# Changes to a minibinder against a putative pre-16S rRNA nuclease

The target is a putative pre-16S rRNA nuclease from Candidatus Magasanikbacteria.

Target sequence: MYPILGIDYGTARIGCAIADAATHIPLPHATIQVKTKEDAFARIVRMVSDERIATVVVGLPLGQEGKETPMSAKAHAFGEELKQKINANVVFEDERYTSRMGKEASNPKEQRTKGNADQRAAMFIVERFIGRL

Starting binder: MRVLVVFLTDRGPDLFDVERPPSSLTADRMRVRYRGRDITVTPTRRVRAPDGRYVFVFRAPDAEIDELLA

Structure prediction before any mutation:
């Protein structure tokens, strides 16, 4: 079921991370700036093909007690529509209780935070999915 | 040389691009600035990313992280 593409869906930006078949470690892959819904879909479909993705994991930012939120509903609709456009398996991962990254101190040249927040959220989504396998 | 350091914890992933001397690639422990603290960690895995970069993976539950940050 590798490679696995993780999706942190948002209306303005979509974070992407991939766990490849060799390492199984999720790493940042891309952030998509959403210009139109159609463009965002086209970019994801192309990514799935180019990277030979076997499984796409879409995060669901559910509310307390697993209650659907407006954003989780949009993420779910996105994933369901994606199923119709690609030949990879599409699954969903509950994003409740995700921790925030702590405050990052000034970054010296010898160590830099890598991956923006959207990409790191996508990494987390993949890691949680892998941890349930 | 530049390497990647990945923390995979219950609090979520953190990824760093870190400058290291080549001799440190085989060291058992590494010093990393994490969440405002300098900590010494032992990677649970050492792997090569698809682009050839070395990746040092530290996977730990929250309790272990809290102890390191204490």

Every structure and every effect on binding described here comes from computation, not experiment.

1. A60K replaces the binder's Ala60, a strand residue with no steady target contact. The result is a predicted loss. The model cannot place the variant confidently on the target, and the contacts do not explain why.

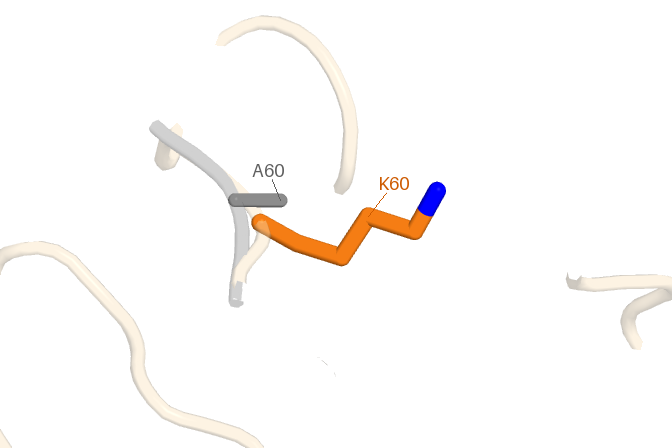
A60K overlaid on the baseline pose, with no target residue near enough to draw; close-ups show old side chains in gray, new ones in orange and target residues in blue. Only one of the repeated predictions is pictured each time, with dashes for its possible hydrogen bonds; a bond that most other predictions lack is treated as absent in the text.

2. D10E+L15K pairs a loop position that has no steady contact with the binder's Leu15, which packs against the target's Pro28, Lys114 and Met123 and makes a backbone hydrogen bond with Lys114. Predicted affinity decreases, and no reliable pose emerges. A charge probably suits this partly nonpolar site poorly, though D10E may contribute.

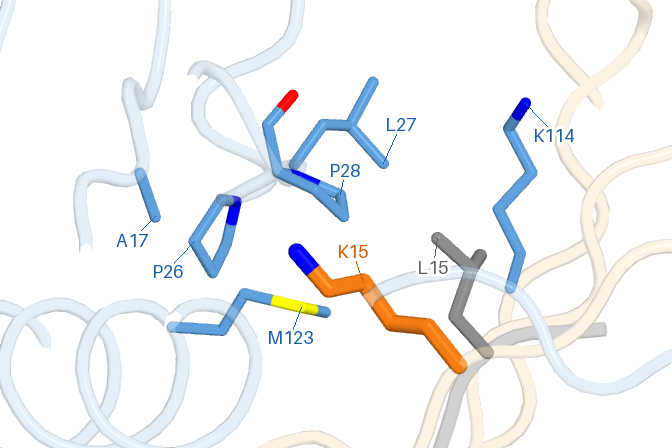
L15K overlaid on the baseline pose, near target Pro28, Lys114 and Met123.

3. In L4K+D14A, the binder's Leu4 starts out against the target's Lys114, while Asp14 has no regular partner. The pair is predicted to weaken binding. The pose becomes uncertain, but repulsion between the new lysine and Lys114 is one plausible cause.

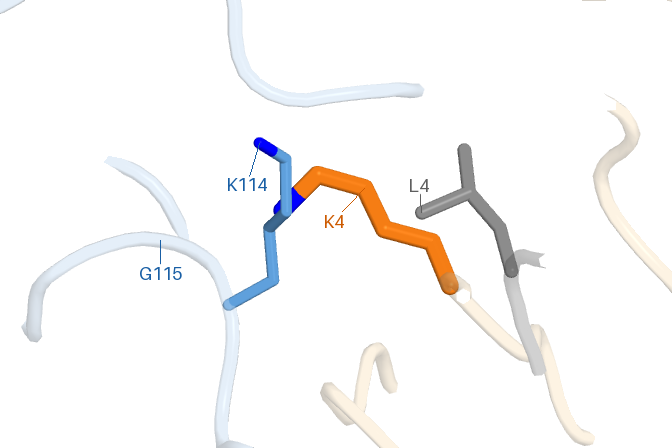
L4K overlaid on the baseline pose, with target Lys114 and Gly115.

4. P13Q+R59P alters the binder's Pro13, which rests on the target's Met123 and Phe124, and Arg59, which forms a salt bridge with target Glu127. By the model, this variant is less likely to bind and has no settled position. Proline cannot make that bridge and tends to disrupt strands, while glutamine brings a polar group to a hydrophobic surface.

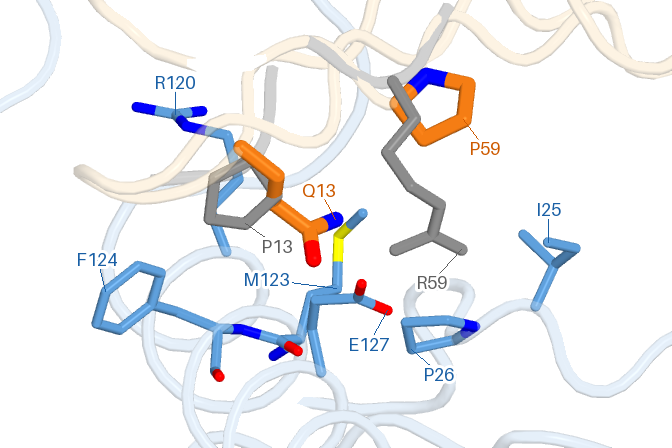
P13Q+R59P overlaid on the baseline pose, with target Met123, Phe124 and Glu127.

5. R2K+L15K+G36D changes the binder's Arg2, close to the like-charged target Arg112, along with Leu15 at target Pro28, Lys114 and Met123, and the noncontacting Gly36. Predicted affinity is lower, without a dependable pose. L15K is shared with round 2, making it a suspect, but neither round isolates it.

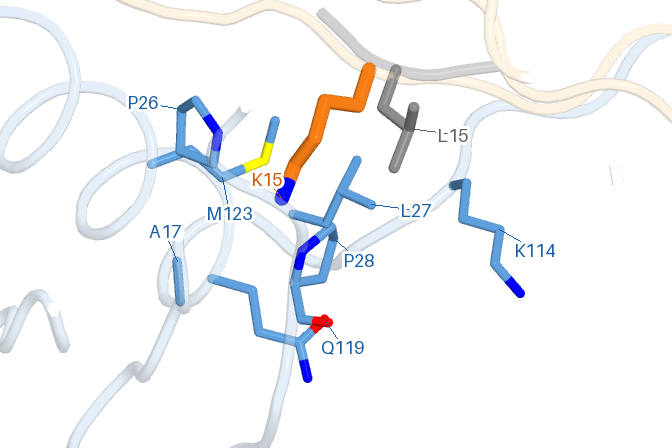
L15K overlaid on the baseline pose, among target Pro26, Pro28, Lys114 and Met123.

6. R20Q removes a positive charge from the binder's Arg20, which has no lasting contact with the target. It comes out as a predicted loss. The variant's placement is unreliable, and no direct interaction accounts for the effect.

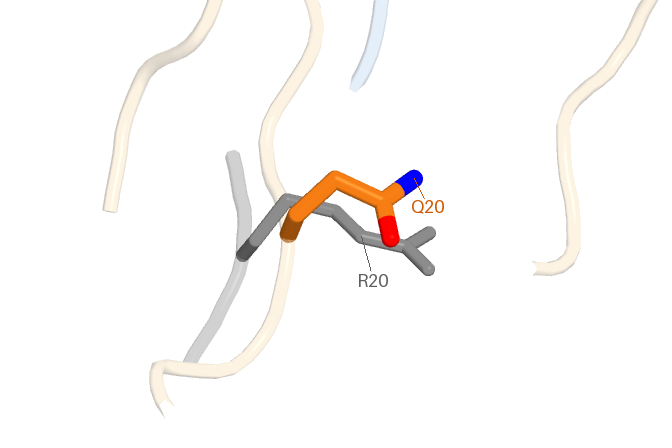
R20Q overlaid on the baseline pose, with no target residue close enough to show.

7. R33Y+R45F makes two binder arginines aromatic. Arg33 has a backbone hydrogen bond to the target's Gln111, and Arg45 bonds to the backbone of target Thr23 while lying against Ile25. Predicted affinity falls, and the model finds no convincing arrangement. Phenylalanine cannot reproduce Arg45's side-chain hydrogen bond, which may be part of the cost.

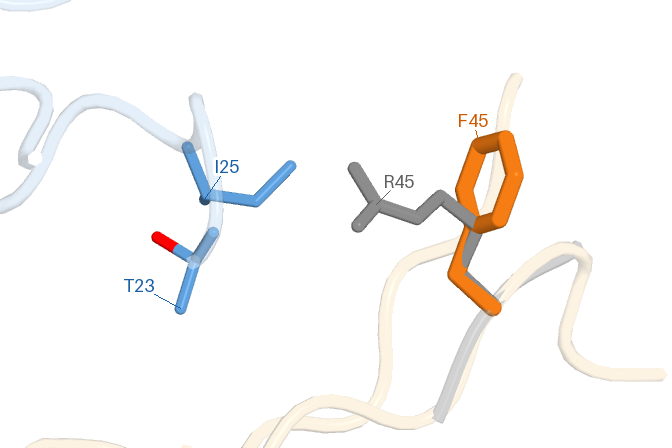
R45F overlaid on the baseline pose, beside target Thr23 and Ile25.

8. R2K+R33Y revisits the binder's Arg2, near target Arg112, and Arg33, whose backbone bonds to target Gln111. Together they are predicted to weaken binding. With no trustworthy pose the cause is unclear, since lysine keeps the charge and tyrosine could keep a backbone bond.

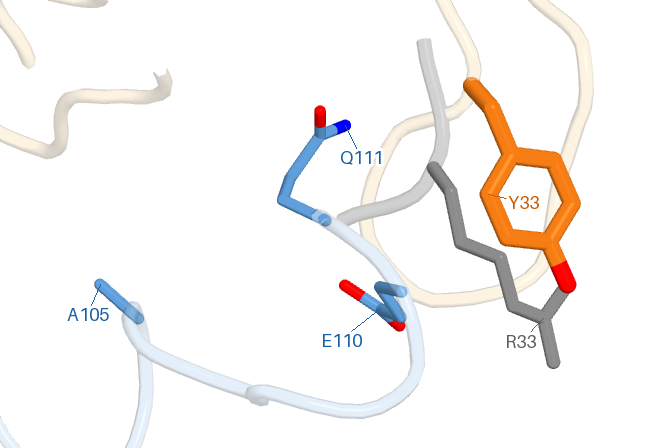
R33Y with target Ala105, Glu110 and Gln111.

9. L8I+R45Y+R59Y involves the binder's Leu8 and Arg59, which meet target Glu127 by packing and a salt bridge respectively, and Arg45, at target Thr23 and Ile25. The model rates this variant less likely to bind and leaves its position unresolved. Losing both arginines' polar interactions could explain that, although L8I cannot be excluded.

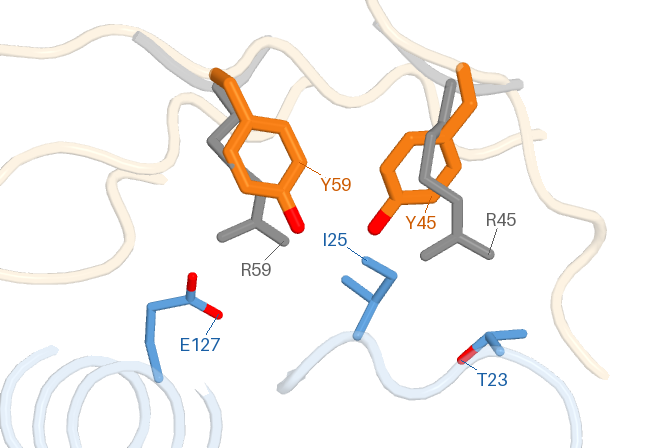
R45Y+R59Y overlaid on the baseline pose, with target Thr23, Ile25 and Glu127.

10. D17E lengthens the binder's Asp17, which pairs backbone to backbone with the target's Arg112 and packs against Lys114. Predicted affinity increases, and this becomes the baseline. Glu17 keeps both interactions and adds a salt bridge with Arg112. The extra methylene probably lets the carboxylate reach this basic loop's charges.

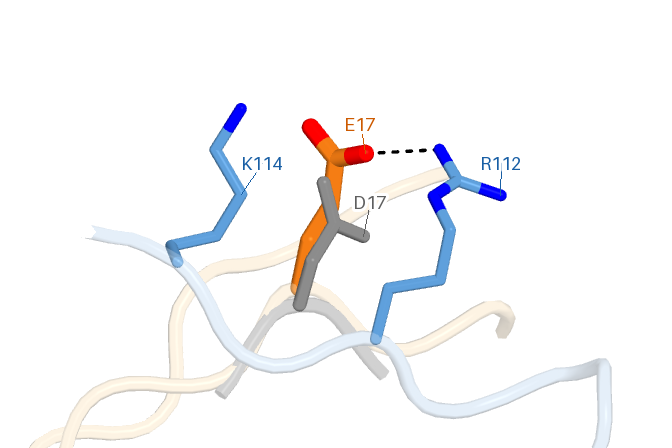
D17E with target Arg112 and Lys114.

11. L8F+P13V changes the binder's Leu8, against target Glu127, and Pro13, against target Met123 and Phe124. The result is a large predicted gain, and both changes enter the baseline. Phe8 reaches target Ile25 and Pro26 as well as Glu127, and Val13 keeps proline's partners, though binder Phe16 loses touch with target Arg112. The ring probably fills the hydrophobic surface better and valine suits a strand, but their contributions cannot be separated.

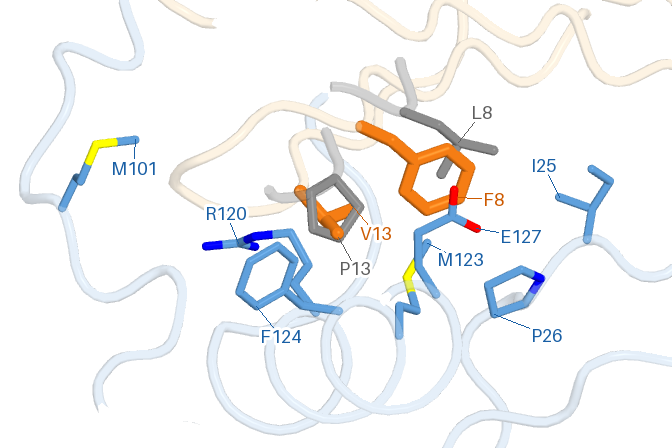
L8F+P13V with target Ile25, Pro26, Met123, Phe124 and Glu127.

12. R11M+F16Q+V57I replaces the binder's Arg11, which only grazes target residues 97–99 and Phe124, Phe16, which lies on target Gln111, and Val57, on target Ile25. Predicted affinity drops sharply. Met11 picks up target Met101 and Ile57 keeps Ile25, but Gln16 merely brushes target Arg112 and Lys114. Binder Val18, Glu19 and Arg33 also lose contacts with target Gln111, Glu110 and Pro108 respectively, suggesting that the hold on this loop loosens.

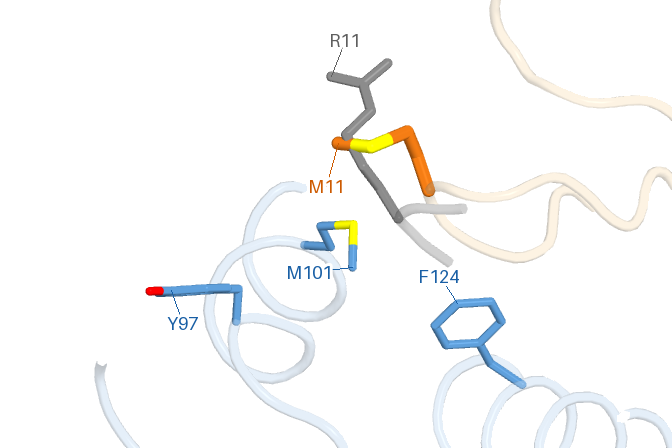
R11M with target Tyr97, Met101 and Phe124.

13. L15M+D28P+D62E combines the binder's Leu15, at target Pro28, Lys114 and Met123, with two aspartates lacking steady contacts. The set is predicted to strengthen binding and is carried forward. Met15 keeps Pro28 and Met123, trading Lys114 and its backbone bond for target Gly115 and Arg120. Glu62 forms a salt bridge with target Arg100, while the binder's new Pro28 has no regular partner. Binder Phe8 gains Met123, and Glu19 loses its backbone bond to target Glu110. The longer reach of methionine and glutamate may outweigh the lost bonds.

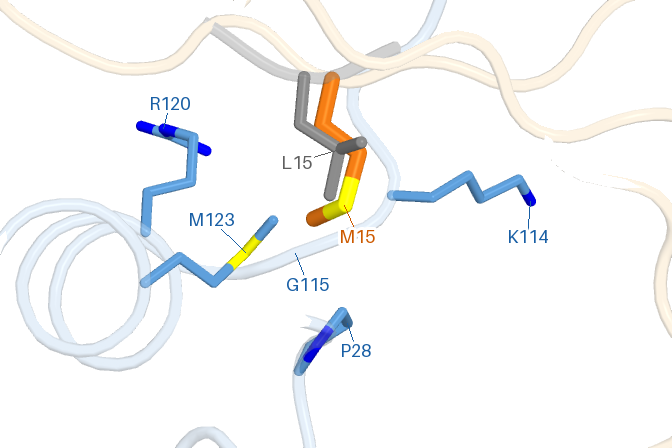
L15M with target Pro28, Lys114, Gly115, Arg120 and Met123.

14. F8M+F16Y+R35Y alters the binder's Phe8, which spans target Ile25, Pro26, Met123 and Glu127, and Phe16, on target Gln111. Binder Arg35 sits near the like-charged target Arg100 and has a backbone bond to Glu110. The predicted loss is large. Tyr16 adds target Arg112 and Thr113, and Tyr35 exchanges the Glu110 bond for packing on target Lys103 and Glu104. Met8 retains only Pro26 and Glu127, so the new contacts may fail to offset thinner hydrophobic packing.

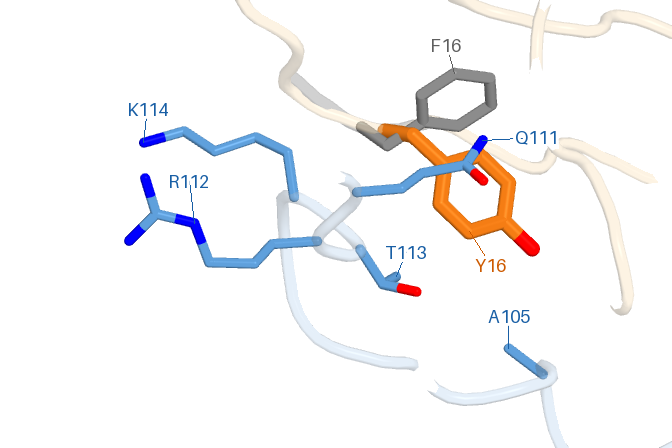
F16Y with target Gln111, Arg112 and Thr113.

15. F8Y+Y34F+R59Q changes the binder's Phe8 at that same patch, Tyr34, which skims target Glu110, and Arg59, salt-bridged to target Glu127. Predicted affinity is much lower. Tyr8 hydrogen-bonds to the backbone of target Pro26 but loses Ile25, Phe34 has no steady contact, and Gln59 makes a neutral hydrogen bond with Glu127. Binder Arg11 gains a backbone bond with target Ser99, while Met15 leaves Gly115. The added hydrogen bonds seem a poor exchange for packing and a charge pair.

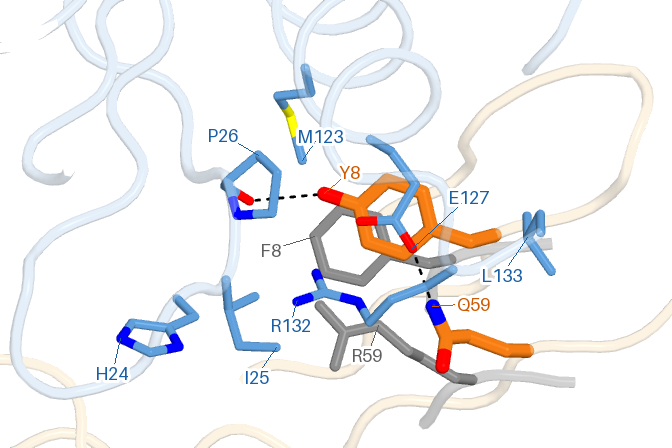
F8Y+R59Q with target Ile25, Pro26, Met123 and Glu127.

16. F8A+V32M shrinks the binder's Phe8, which covers target Ile25, Pro26, Met123 and Glu127, and enlarges the noncontacting Val32. By the model, the variant is far less likely to bind, and it has no credible pose. Alanine would leave the ring's space largely empty, the likelier cause, although V32M might disturb the fold.

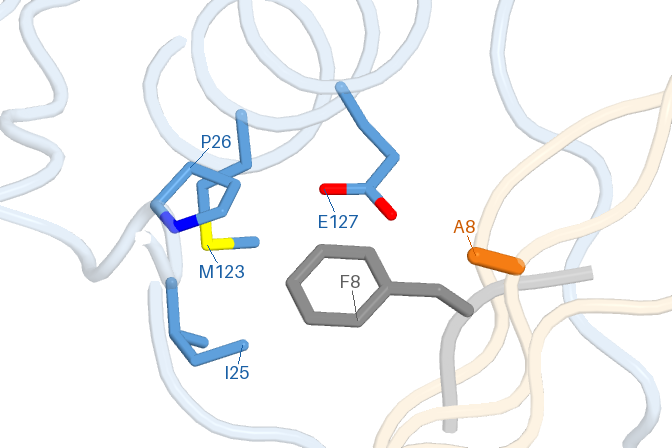
F8A with target Ile25, Pro26, Met123 and Glu127.

17. M15S+E62Q replaces the binder's Met15, packed against target Pro28, Gly115, Arg120 and Met123, and Glu62, paired with target Arg100. Predicted affinity decreases. Ser15 makes only glancing contacts, and Gln62 loses the salt bridge and just brushes target Met101. Binder Leu4 gains target Pro28, but Phe8 loses Met123. Both side-chain bulk and charge may matter here.

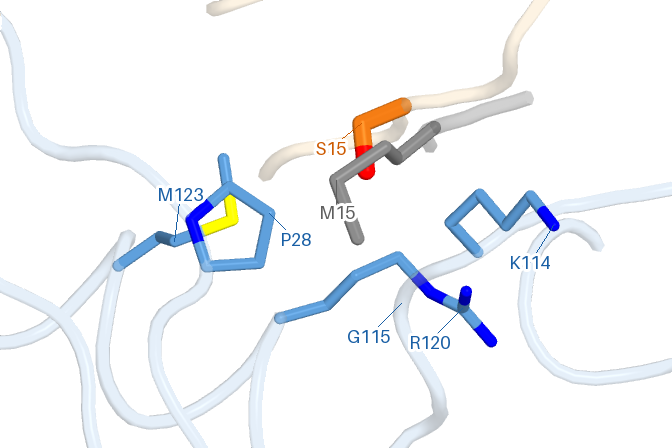
M15S with target Pro28, Gly115, Arg120 and Met123.

18. V13H+R35T+E62Y changes the binder's Val13, on target Met123 and Phe124, Arg35, backbone-bonded to target Glu110, and Glu62, bridged to target Arg100. A large predicted loss follows, with no well-defined pose. Histidine may be too bulky and polar for valine's site, and tyrosine cannot form the salt bridge.

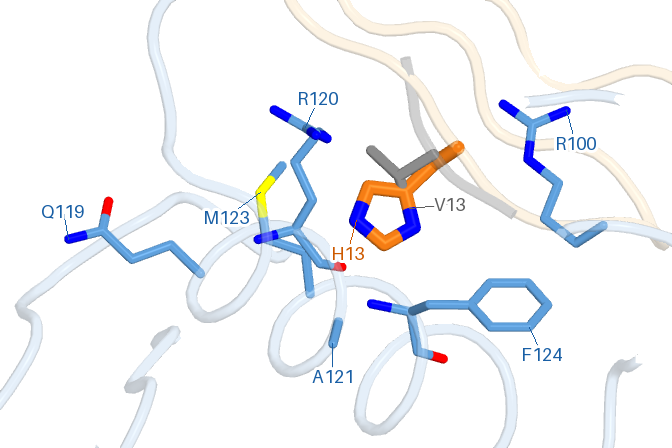
V13H overlaid on the baseline pose, with target Arg120, Met123 and Phe124.

19. R33Y+E62Y takes the binder's Arg33, now only faintly touching target Glu110 and Gln111, and Glu62, the partner of target Arg100. The pair is predicted to weaken binding. Tyr33 packs against target Asn107 and Pro108 and makes a backbone bond to Gln111, while Tyr62 rests on target Met101. These contacts apparently do not repay the lost salt bridge and binder Met15's lost contact with target Gly115.

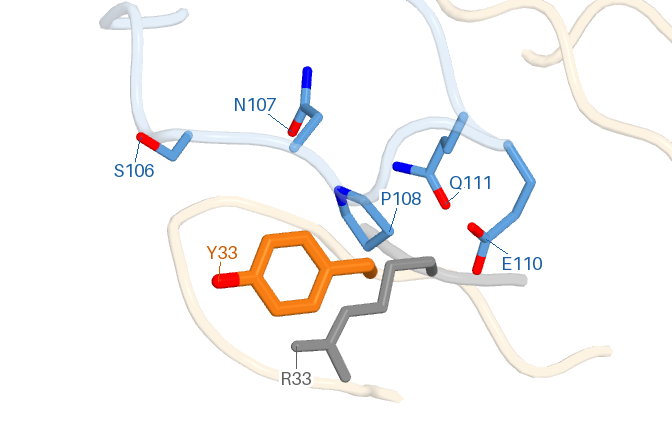
R33Y with target Asn107, Pro108 and Gln111.

The best design is the baseline from round 13, carrying L8F+P13V+L15M+D17E+D28P+D62E. Its predicted affinity is far higher than the starting binder's, and its interface is modelled with confidence.

Final binder: MRVLVVFFTDRGVDMFEVERPPSSLTAPRMRVRYRGRDITVTPTRRVRAPDGRYVFVFRAPEAEIDELLA

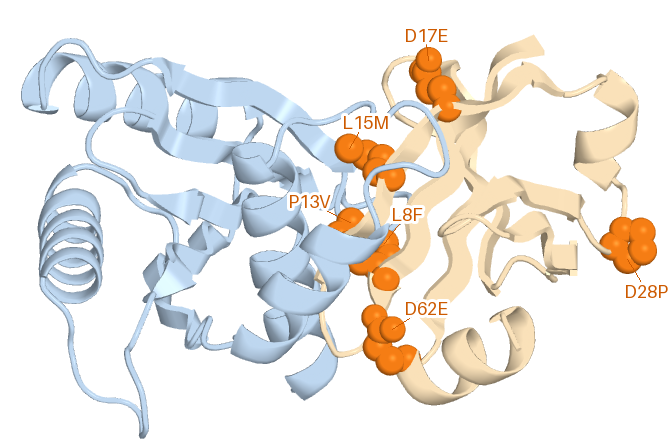
The final complex, with the target in pale blue, the binder in pale orange and side chains that differ from the start as orange spheres.

For this target, the predictions favor a hydrophobic center built from binder positions 8, 13 and 15. Phenylalanine at 8 spans target Ile25, Pro26, Met123 and Glu127, a compact valine at 13 covers Met123 and Phe124, and a long, flexible methionine at 15 fits between Pro28 and Arg120. Binder Phe16 adds packing against target Gln111.

Around that center, they favor long side chains of complementary charge. Binder Glu17 faces the target's basic loop, pairing with Arg112 at first and Lys114 in the final model. Binder Glu62 meets target Arg100, Arg59 meets Glu127, and Arg45 bonds to the backbone of Thr23.

The predictions argue against smaller or hydroxyl-bearing replacements for Phe8, polar or charged residues at 13 and 15, and trading salt bridges for neutral contacts. Most of these preferences come from combined changes, so they are less certain than the predicted gain from D17E, which is tested alone.